# Fitting a nanobody to the loops of a thioredoxin

The site on this Bacillaceae thioredoxin poses a mixed chemical problem. Its loops and helices set hydrophobic side chains beside hydroxyls and backbone groups, so a binder must cover greasy surface while compensating polar atoms for the water they lose. The structures and effects described here are computational, with a prediction rather than an experiment deciding each outcome.

Target sequence: MIEINSDNARFLFQKKDYHIVFVNSPFCGTCKVARRMLDYIEDTLEKEKFYELNATLAPDLMQEYKIQSVPCLIVFKDGEPVERMYTFHSVPYVLKEMGPYLI

Starting nanobody: QVQLVESGGGLVQPGGSLRLSCVASGFTFSSYPYFKVGWFRQAPGKEREGLSLINTNTGGTTSYSDSVKGRFTISRDNAKNTVYLQMNSLKPEDTAVYYCVALIERPDGLYIYWGQGTQVTVSS

Folding the sequences together gives this model.
């Protein structure tokens, strides 16, 4: 995953491509499970597909994009969130929900 | 519902001391086992910096950032639903807004709650 922060995240979100952001926290036990699933997906695809944002260091972004809790996958295009998910049941589930954005 | 209210900020001379308080409501420190409370700060033009966290369920683990270790002490009073930050040997670099945080873990994820912040200014 590619780390981003409050300073560079908004610039990234304005680009025309899809950007898949994993929002997590080092204090989040369920985030560790979700992270392992996303790491497996990147290893299988042999590509970095996800950006990573630390929610505890980015309260302004959490409020601006109304991200309720972590873990969260959120997809940006043209500065707007176009998809989000909070539930990480399994790798097949994540691939099904996020497949259109992983190509 | 979950609310955090800081107090105790102000103007202080270098080398001085302040004690910040954060009163929580909407959950109870003694009865809710899956959370941490603590302090972050944000100086103008900088990202928020974690200072110290304490686990409130049992004999909790405390941690400190290197910038404040040895000068700041976190503590709690479960009966008052309150977390404290004792700040000693204050420096001009400690000038910031100080935020109380609660990190509440639930089956569906981690929820992060912030107080409004209290200004600390260290200046002669």
């Amino acid at each position: 995953m590619i780390e981003i922060n409050s300073d560079n995240a908004r610039f990234l979100f304005q680009k025309k491509d899809y950007h898949i952001v994993f929002v997590n926290s080092p204090f989040c036990g369920t985030c560790k499970v979700a992270r392992r699933m996303l790491d497996y997906i990147e290893d299988t695809l042999e590509k970095e597909k996800f950006y990573e944002l630390n929610a505890t260091l980015a309260p302004d972004l959490m409020q601006e994009y109304k991200i309720q809790s972590v873990p969260c996958l959120i997809v940006f295009k043209d500065g707007e969130p176009v998809e989000r998910m909070y539930t990480f049941h399994s790798v097949p589930y994540v691939l099904k929900e996020m497949g259109p954005y992983l190509i | 519902q979950v609310q955090l209210v800081e107090s105790g900020g102000g103007l202080v001379q270098p080398g001085g001391s302040l004690r910040l308080s954060c009163v929580a409501s909407g959950f109870t420190f003694s009865s809710y086992p899956y959370f941490k409370v603590g302090w972050f700060r944000q100086a103008p033009g900088k990202e928020r910096e974690g200072l110290s966290l304490i686990n409130t369920n049992t004999g909790g683990t405390t941690s400190y950032s290197d910038s404040v270790k040895g000068r700041f002490t976190i503590s709690r009073d479960n009966a008052k639903n309150t977390v404290y930050l004792q700040m000693n040997s204050l420096k001009p670099e400690d000038t910031a807004v100080y935020y109380c945080v609660a990190l509440i873990e639930r089956p569906d994820g981690l929820y992060i709650y912030w107080g409004q912040g209290t200004q600390v200014t260290v200046s002669s």

Numbering runs sequentially along each chain, without an antibody scheme. All edits were to the binder, whose variable loops are called CDR1, CDR2 and CDR3.

## Round 1: K36V and L110W

K36 in CDR1 had no steady contact. L110 in CDR3 lay against target F27, C28 and V70, sharing a backbone hydrogen bond with V70. The edited binder was predicted to be a far weaker hit than the starting design, which remained the current lead. No reliable pose emerged, so crowding by tryptophan is only one possible cause.

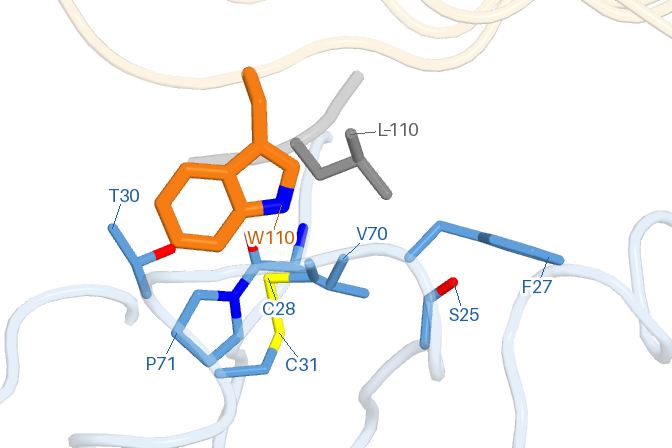
L110W overlaid on the earlier pose near target F27, C28 and V70, with the old side chain gray, the new one orange and target residues blue. Dashes in these pictures mark polar contacts in a single prediction; only those that persist from model to model count as bonds in the text.

## Round 2: L53F, L103I and Y111N

L53 in CDR2 and L103 in CDR3 both touched target F27, while Y111 in CDR3 met target S69. The variant was judged likely to bind far less avidly than the current lead. It could not be placed confidently, though reshaping both leucines may have spoiled their fit.

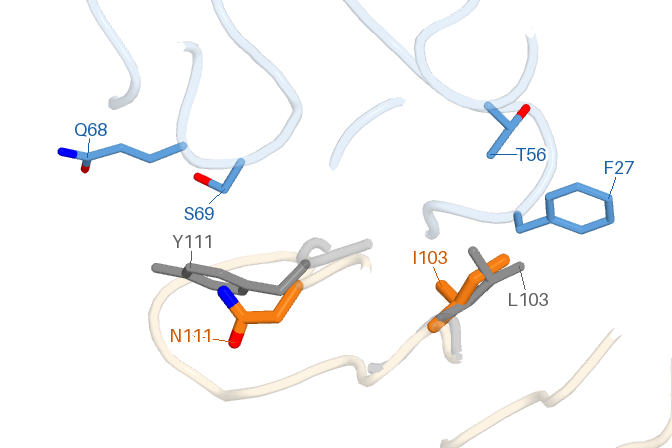
L103I and Y111N overlaid on the earlier pose near target F27, Q68 and S69.

## Round 3: E105F

E105 in CDR3 hydrogen-bonded to the backbone of target G29. The E105F variant was expected to lose much of its affinity. Its placement was uncertain, but phenylalanine cannot make that bond, and its ring probably suited this polar spot poorly.

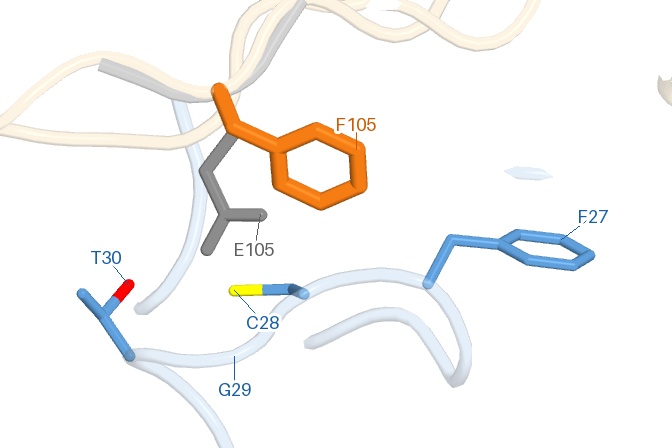
E105F overlaid on the earlier pose near target G29 and T30.

## Round 4: K36W and L110W

K36 lacked a steady partner, whereas L110 touched target F27, C28 and V70. With both tryptophans in place, predicted binding fell sharply, leaving no dependable pose. L110W was a suspect shared with round 1, but both variants also removed K36.

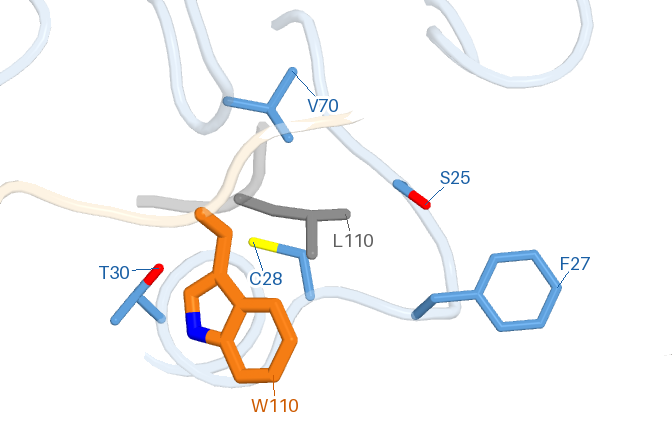
L110W overlaid on the earlier pose near target S25, F27, C28 and V70.

## Round 5: E105D, G109L and Y111W

In CDR3, E105 bonded to target G29, G109 grazed target T30, V70 and P71, and Y111 rested on target S69. The variant was expected to bind less tightly than the current lead.

L109 reached target S69 and Y86, and W111 covered target Q68 and S69. Backbone hydrogen bonds joined binder D108 to target T30 and binder I112 to target Q68. However, the shorter D105 had no steady contact and I112 left target A55, losses that may have outweighed the additions.

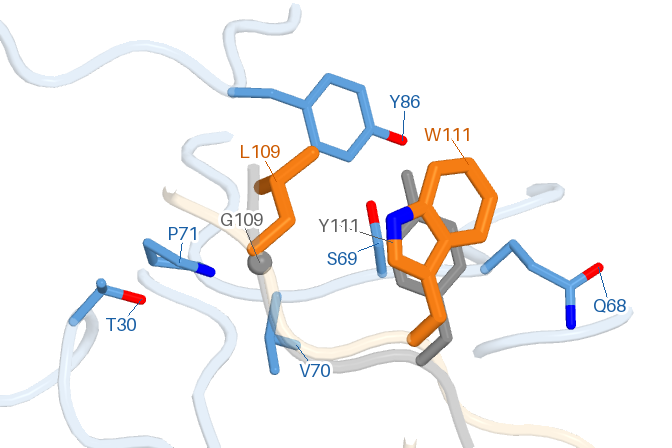
G109L and Y111W near target Q68, S69 and Y86.

## Round 6: Y34K

Y34 in CDR1 made no lasting contact. The Y34K binder was a comparable hit in the prediction, and the current lead stayed. Lysine found no partner either, which probably explains the indifference.

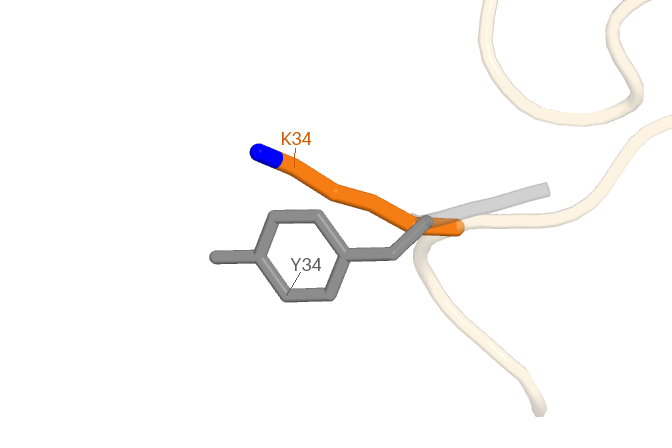
Y34K, with no target residue close enough to draw.

## Round 7: P107R and G109F

In CDR3, P107 brushed target T30, and G109 skimmed target T30, V70 and P71. The variant was predicted to bind less avidly than the current lead. R107 found no steady partner, F109 met target Y86, and binder D108 gained a backbone hydrogen bond to target T30. Replacing rigid proline and flexible glycine may have disturbed the loop's preferred shape.

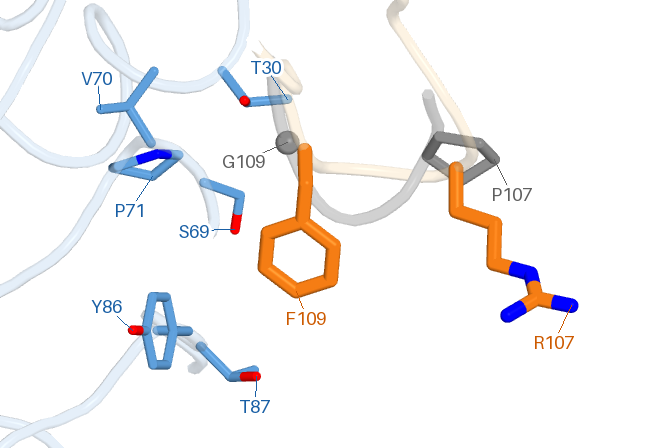
P107R and G109F near target T30, V70 and Y86.

## Round 8: L103T, G109Y and Y111E

L103 touched target F27, G109 grazed target T30, V70 and P71, and Y111 met target S69. The variant was predicted to lose a great deal of affinity. Without a trustworthy pose, lost hydrophobic packing could not be separated from added bulk or charge.

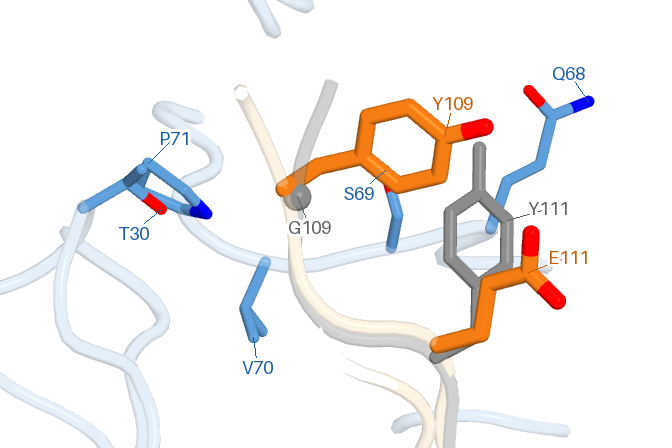
G109Y and Y111E overlaid on the earlier pose near target Q68, S69 and V70.

## Round 9: L103I and E105H

L103 lay against target F27, and E105 bonded to the backbone of target G29. With these edits in place, computed binding fell steeply, and no convincing pose remained. Isoleucine's branch near the backbone or histidine's ring might have fitted badly.

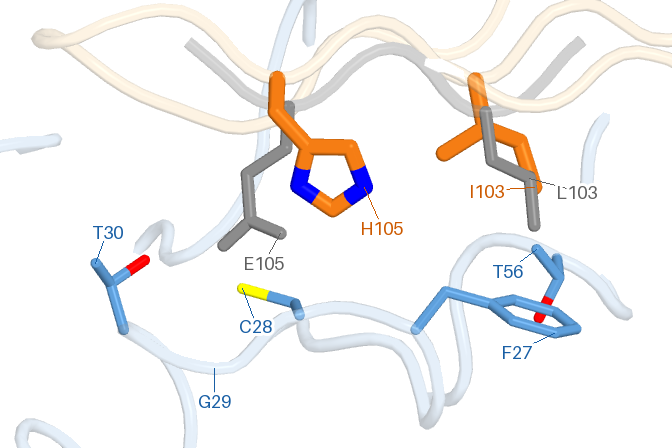
L103I and E105H overlaid on the earlier pose near target F27, G29 and T30.

## Round 10: L110Q

L110 offered only hydrocarbon from its side chain to target F27, C28 and V70. The L110Q variant was expected to bind more tightly, and it became the current lead.

Q110 hydrogen-bonded to target S25 and the backbone of target F27, while preserving the packing against C28 and V70 and the backbone bond to V70. Binder Y111 also reached target Q68, although E105 lost its bond to target G29. Glutamine probably helped because its stem supplied packing while its amide satisfied polar groups that leucine could not.

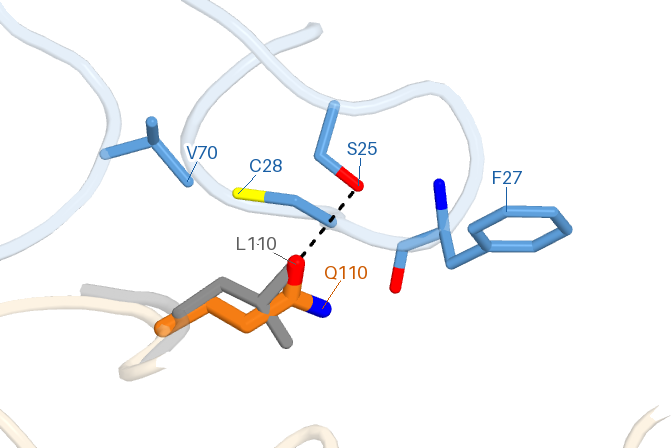
L110Q near target S25, F27, C28 and V70.

## Round 11: G60A and E105Q

G60 in CDR2 had no steady contact, and E105 now only brushed target F27. The edited binder was predicted to be a comparable hit to the current lead, which was retained. A60 remained unengaged, while Q105 hydrogen-bonded to target T30 without evident net benefit.

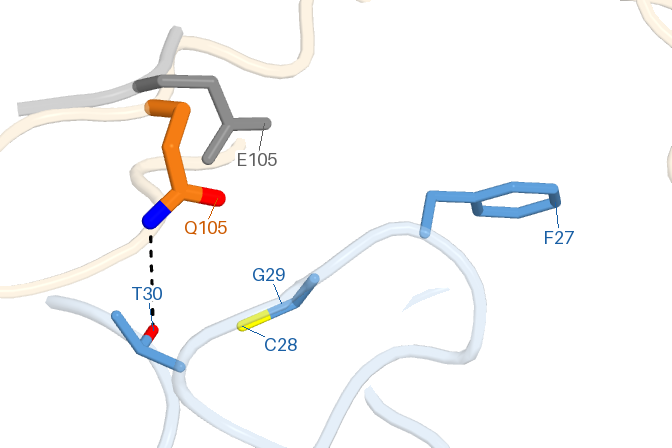
E105Q near target F27, G29 and T30.

## Round 12: F35L and E105Q

F35 in CDR1 lacked a steady partner, and E105 grazed target F27. The variant was predicted to bind more avidly, so both edits passed into the current lead. Q105 again bonded to target T30, and L35 made no lasting contact. Since that bond also appeared in round 11, it does not by itself explain the gain, and L35 may have contributed indirectly.

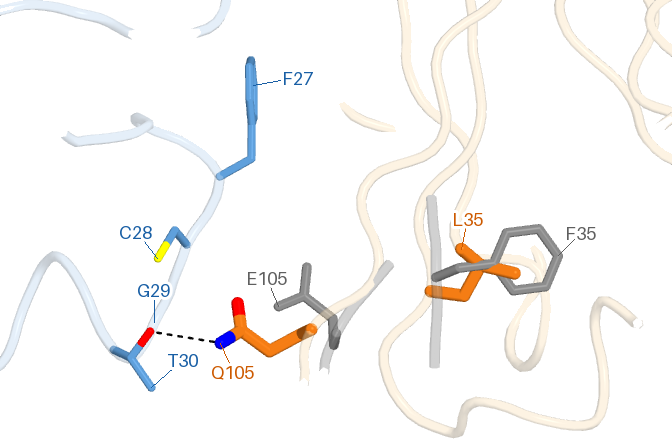
F35L and E105Q, with target F27, G29 and T30.

## Round 13: L53I

L53 rested against target F27. The L53I variant was expected to keep about the affinity of the current lead and was not carried forward. I53 preserved the contact, and binder F40 gained one with target L57. Either aliphatic shape apparently suited the target's ring.

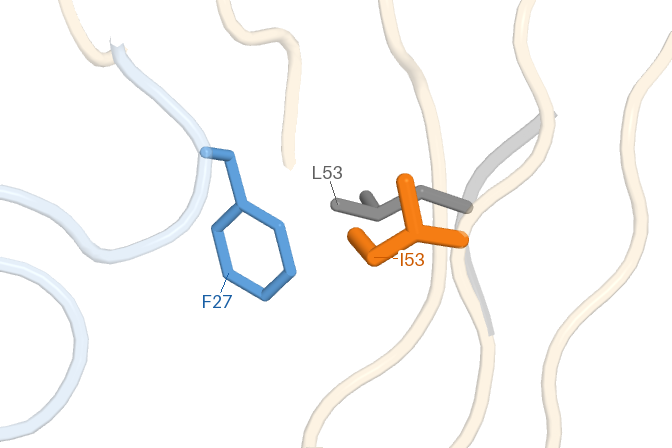
L53I beside target F27.

## Round 14: Q105S, D108L and G109R

In CDR3, Q105 bonded to target T30, D108 brushed target Y86, and G109 skimmed target T30, V70 and P71. With these edits in place, predicted binding fell.

S105 lost the bond, L108 made a backbone hydrogen bond to target T30, and R109 bonded to target S69 while lying against S69 and Y86. As in round 5, shortening residue 105 or enlarging residue 109 may have cost more than the new contacts repaid.

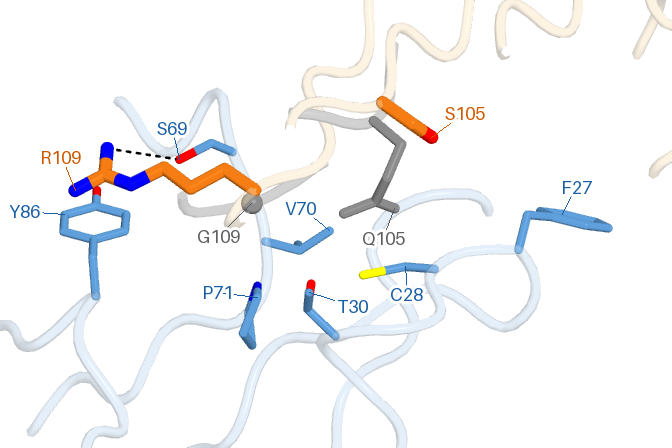
Q105S and G109R near target T30, S69 and Y86.

## Round 15: T28K, K36Y and Q110L

In CDR1, T28 had no steady contact and K36 grazed target F27. Q110 engaged target S25, F27, C28 and V70. The variant was expected to bind far less tightly than the current lead and had no reliable pose. Losing the amide probably hurt, but the starting design had accommodated leucine, so the CDR1 edits may also have mattered.

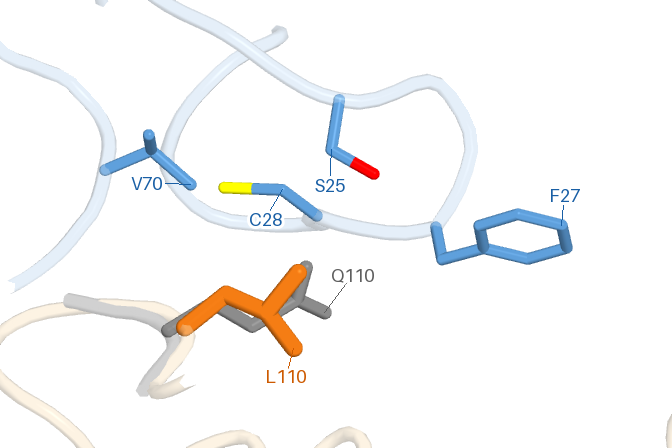
Q110L near target S25, F27, C28 and V70.

## Round 16: T62Y and Y111H

T62 in CDR2 had no lasting contact, while Y111 covered target Q68 and S69. The edited binder was predicted to be a weaker hit than the current lead.

H111 touched target S69 and bonded to the backbone of target Q68. Y62 found no partner, binder Y64 met target F27, and Q105 lost its bond to target T30. That loss or the smaller ring at 111 could account for the decline.

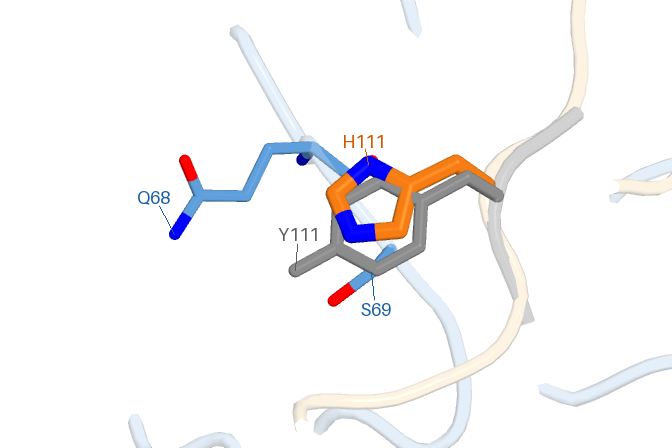
Y111H beside target Q68 and S69.

## Round 17: S31G, Y34E and N57R

S31 and Y34 in CDR1 and N57 in CDR2 all lacked steady contacts. The variant was predicted to bind more avidly and became the current lead. None of the new residues engaged the target steadily, although framework F40 gained packing against target L57. That contact also appeared without benefit in round 13, so the contacts leave this gain unexplained.

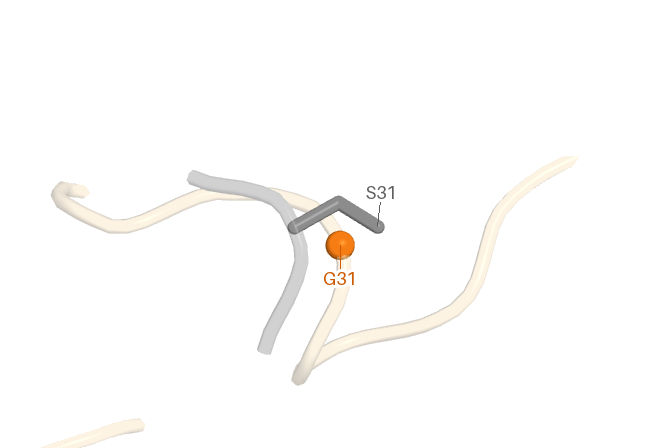
S31G, with no target residue close enough to draw.

## Round 18: I112Q

I112 in CDR3 lightly touched target A55, T56 and V70. The I112Q variant was expected to keep roughly the same affinity, and the current lead stood. Q112 lay against target A55 and bonded to its backbone. Meanwhile, Q105 lost its bond to target T30, and Q110 lost its bond to target S25 and its packing against target V70, suggesting an even trade.

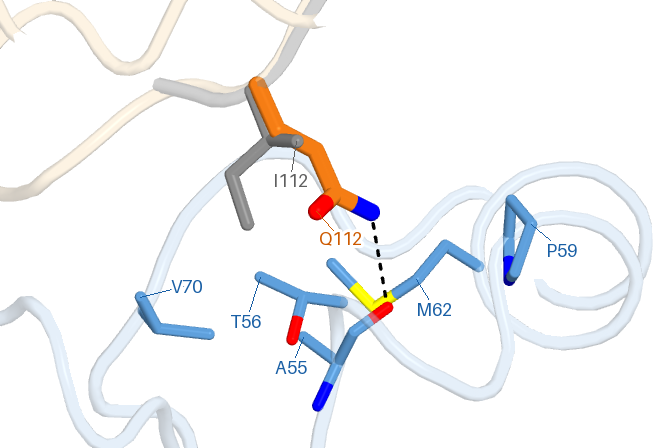
I112Q near target A55, T56 and V70.

## The resulting design

The round 17 variant was the best overall, with predicted binding far stronger than at the start. It carried S31G, Y34E, F35L, N57R, E105Q and L110Q.

Final sequence: QVQLVESGGGLVQPGGSLRLSCVASGFTFSGYPELKVGWFRQAPGKEREGLSLINTRTGGTTSYSDSVKGRFTISRDNAKNTVYLQMNSLKPEDTAVYYCVALIQRPDGQYIYWGQGTQVTVSS

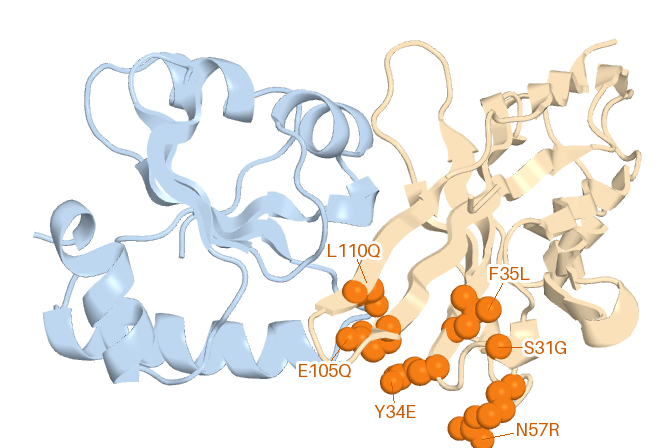
The whole final complex, with the target pale blue, the binder pale orange and side chains that differ from the start as orange spheres.

## What this target wants from a binder

The predictions favor hydrophobic packing combined with well-placed neutral amides. The clearest preference is glutamine at binder position 110, bonding to target S25 and the F27 backbone while lying against C28 and V70. Glutamine also suits position 105, where it reaches target T30, although its benefit was never isolated.

Around target F27, the favored design keeps binder L103 and an aliphatic residue at 53, with binder T62 alongside. Binder Y111 covers target Q68 and S69. The framework contributes too, with F40, R48 and W114 against the target helix bearing T56, L57 and P59, and E47 bonding to target N5.

The predictions disfavor phenylalanine at binder position 105. Less certainly, because these edits came in combinations, they argue against short side chains or histidine at 105, bulk at 109, tryptophan at 110, and replacing K36, L103 or Y111. An added contact should always be weighed against those it displaces.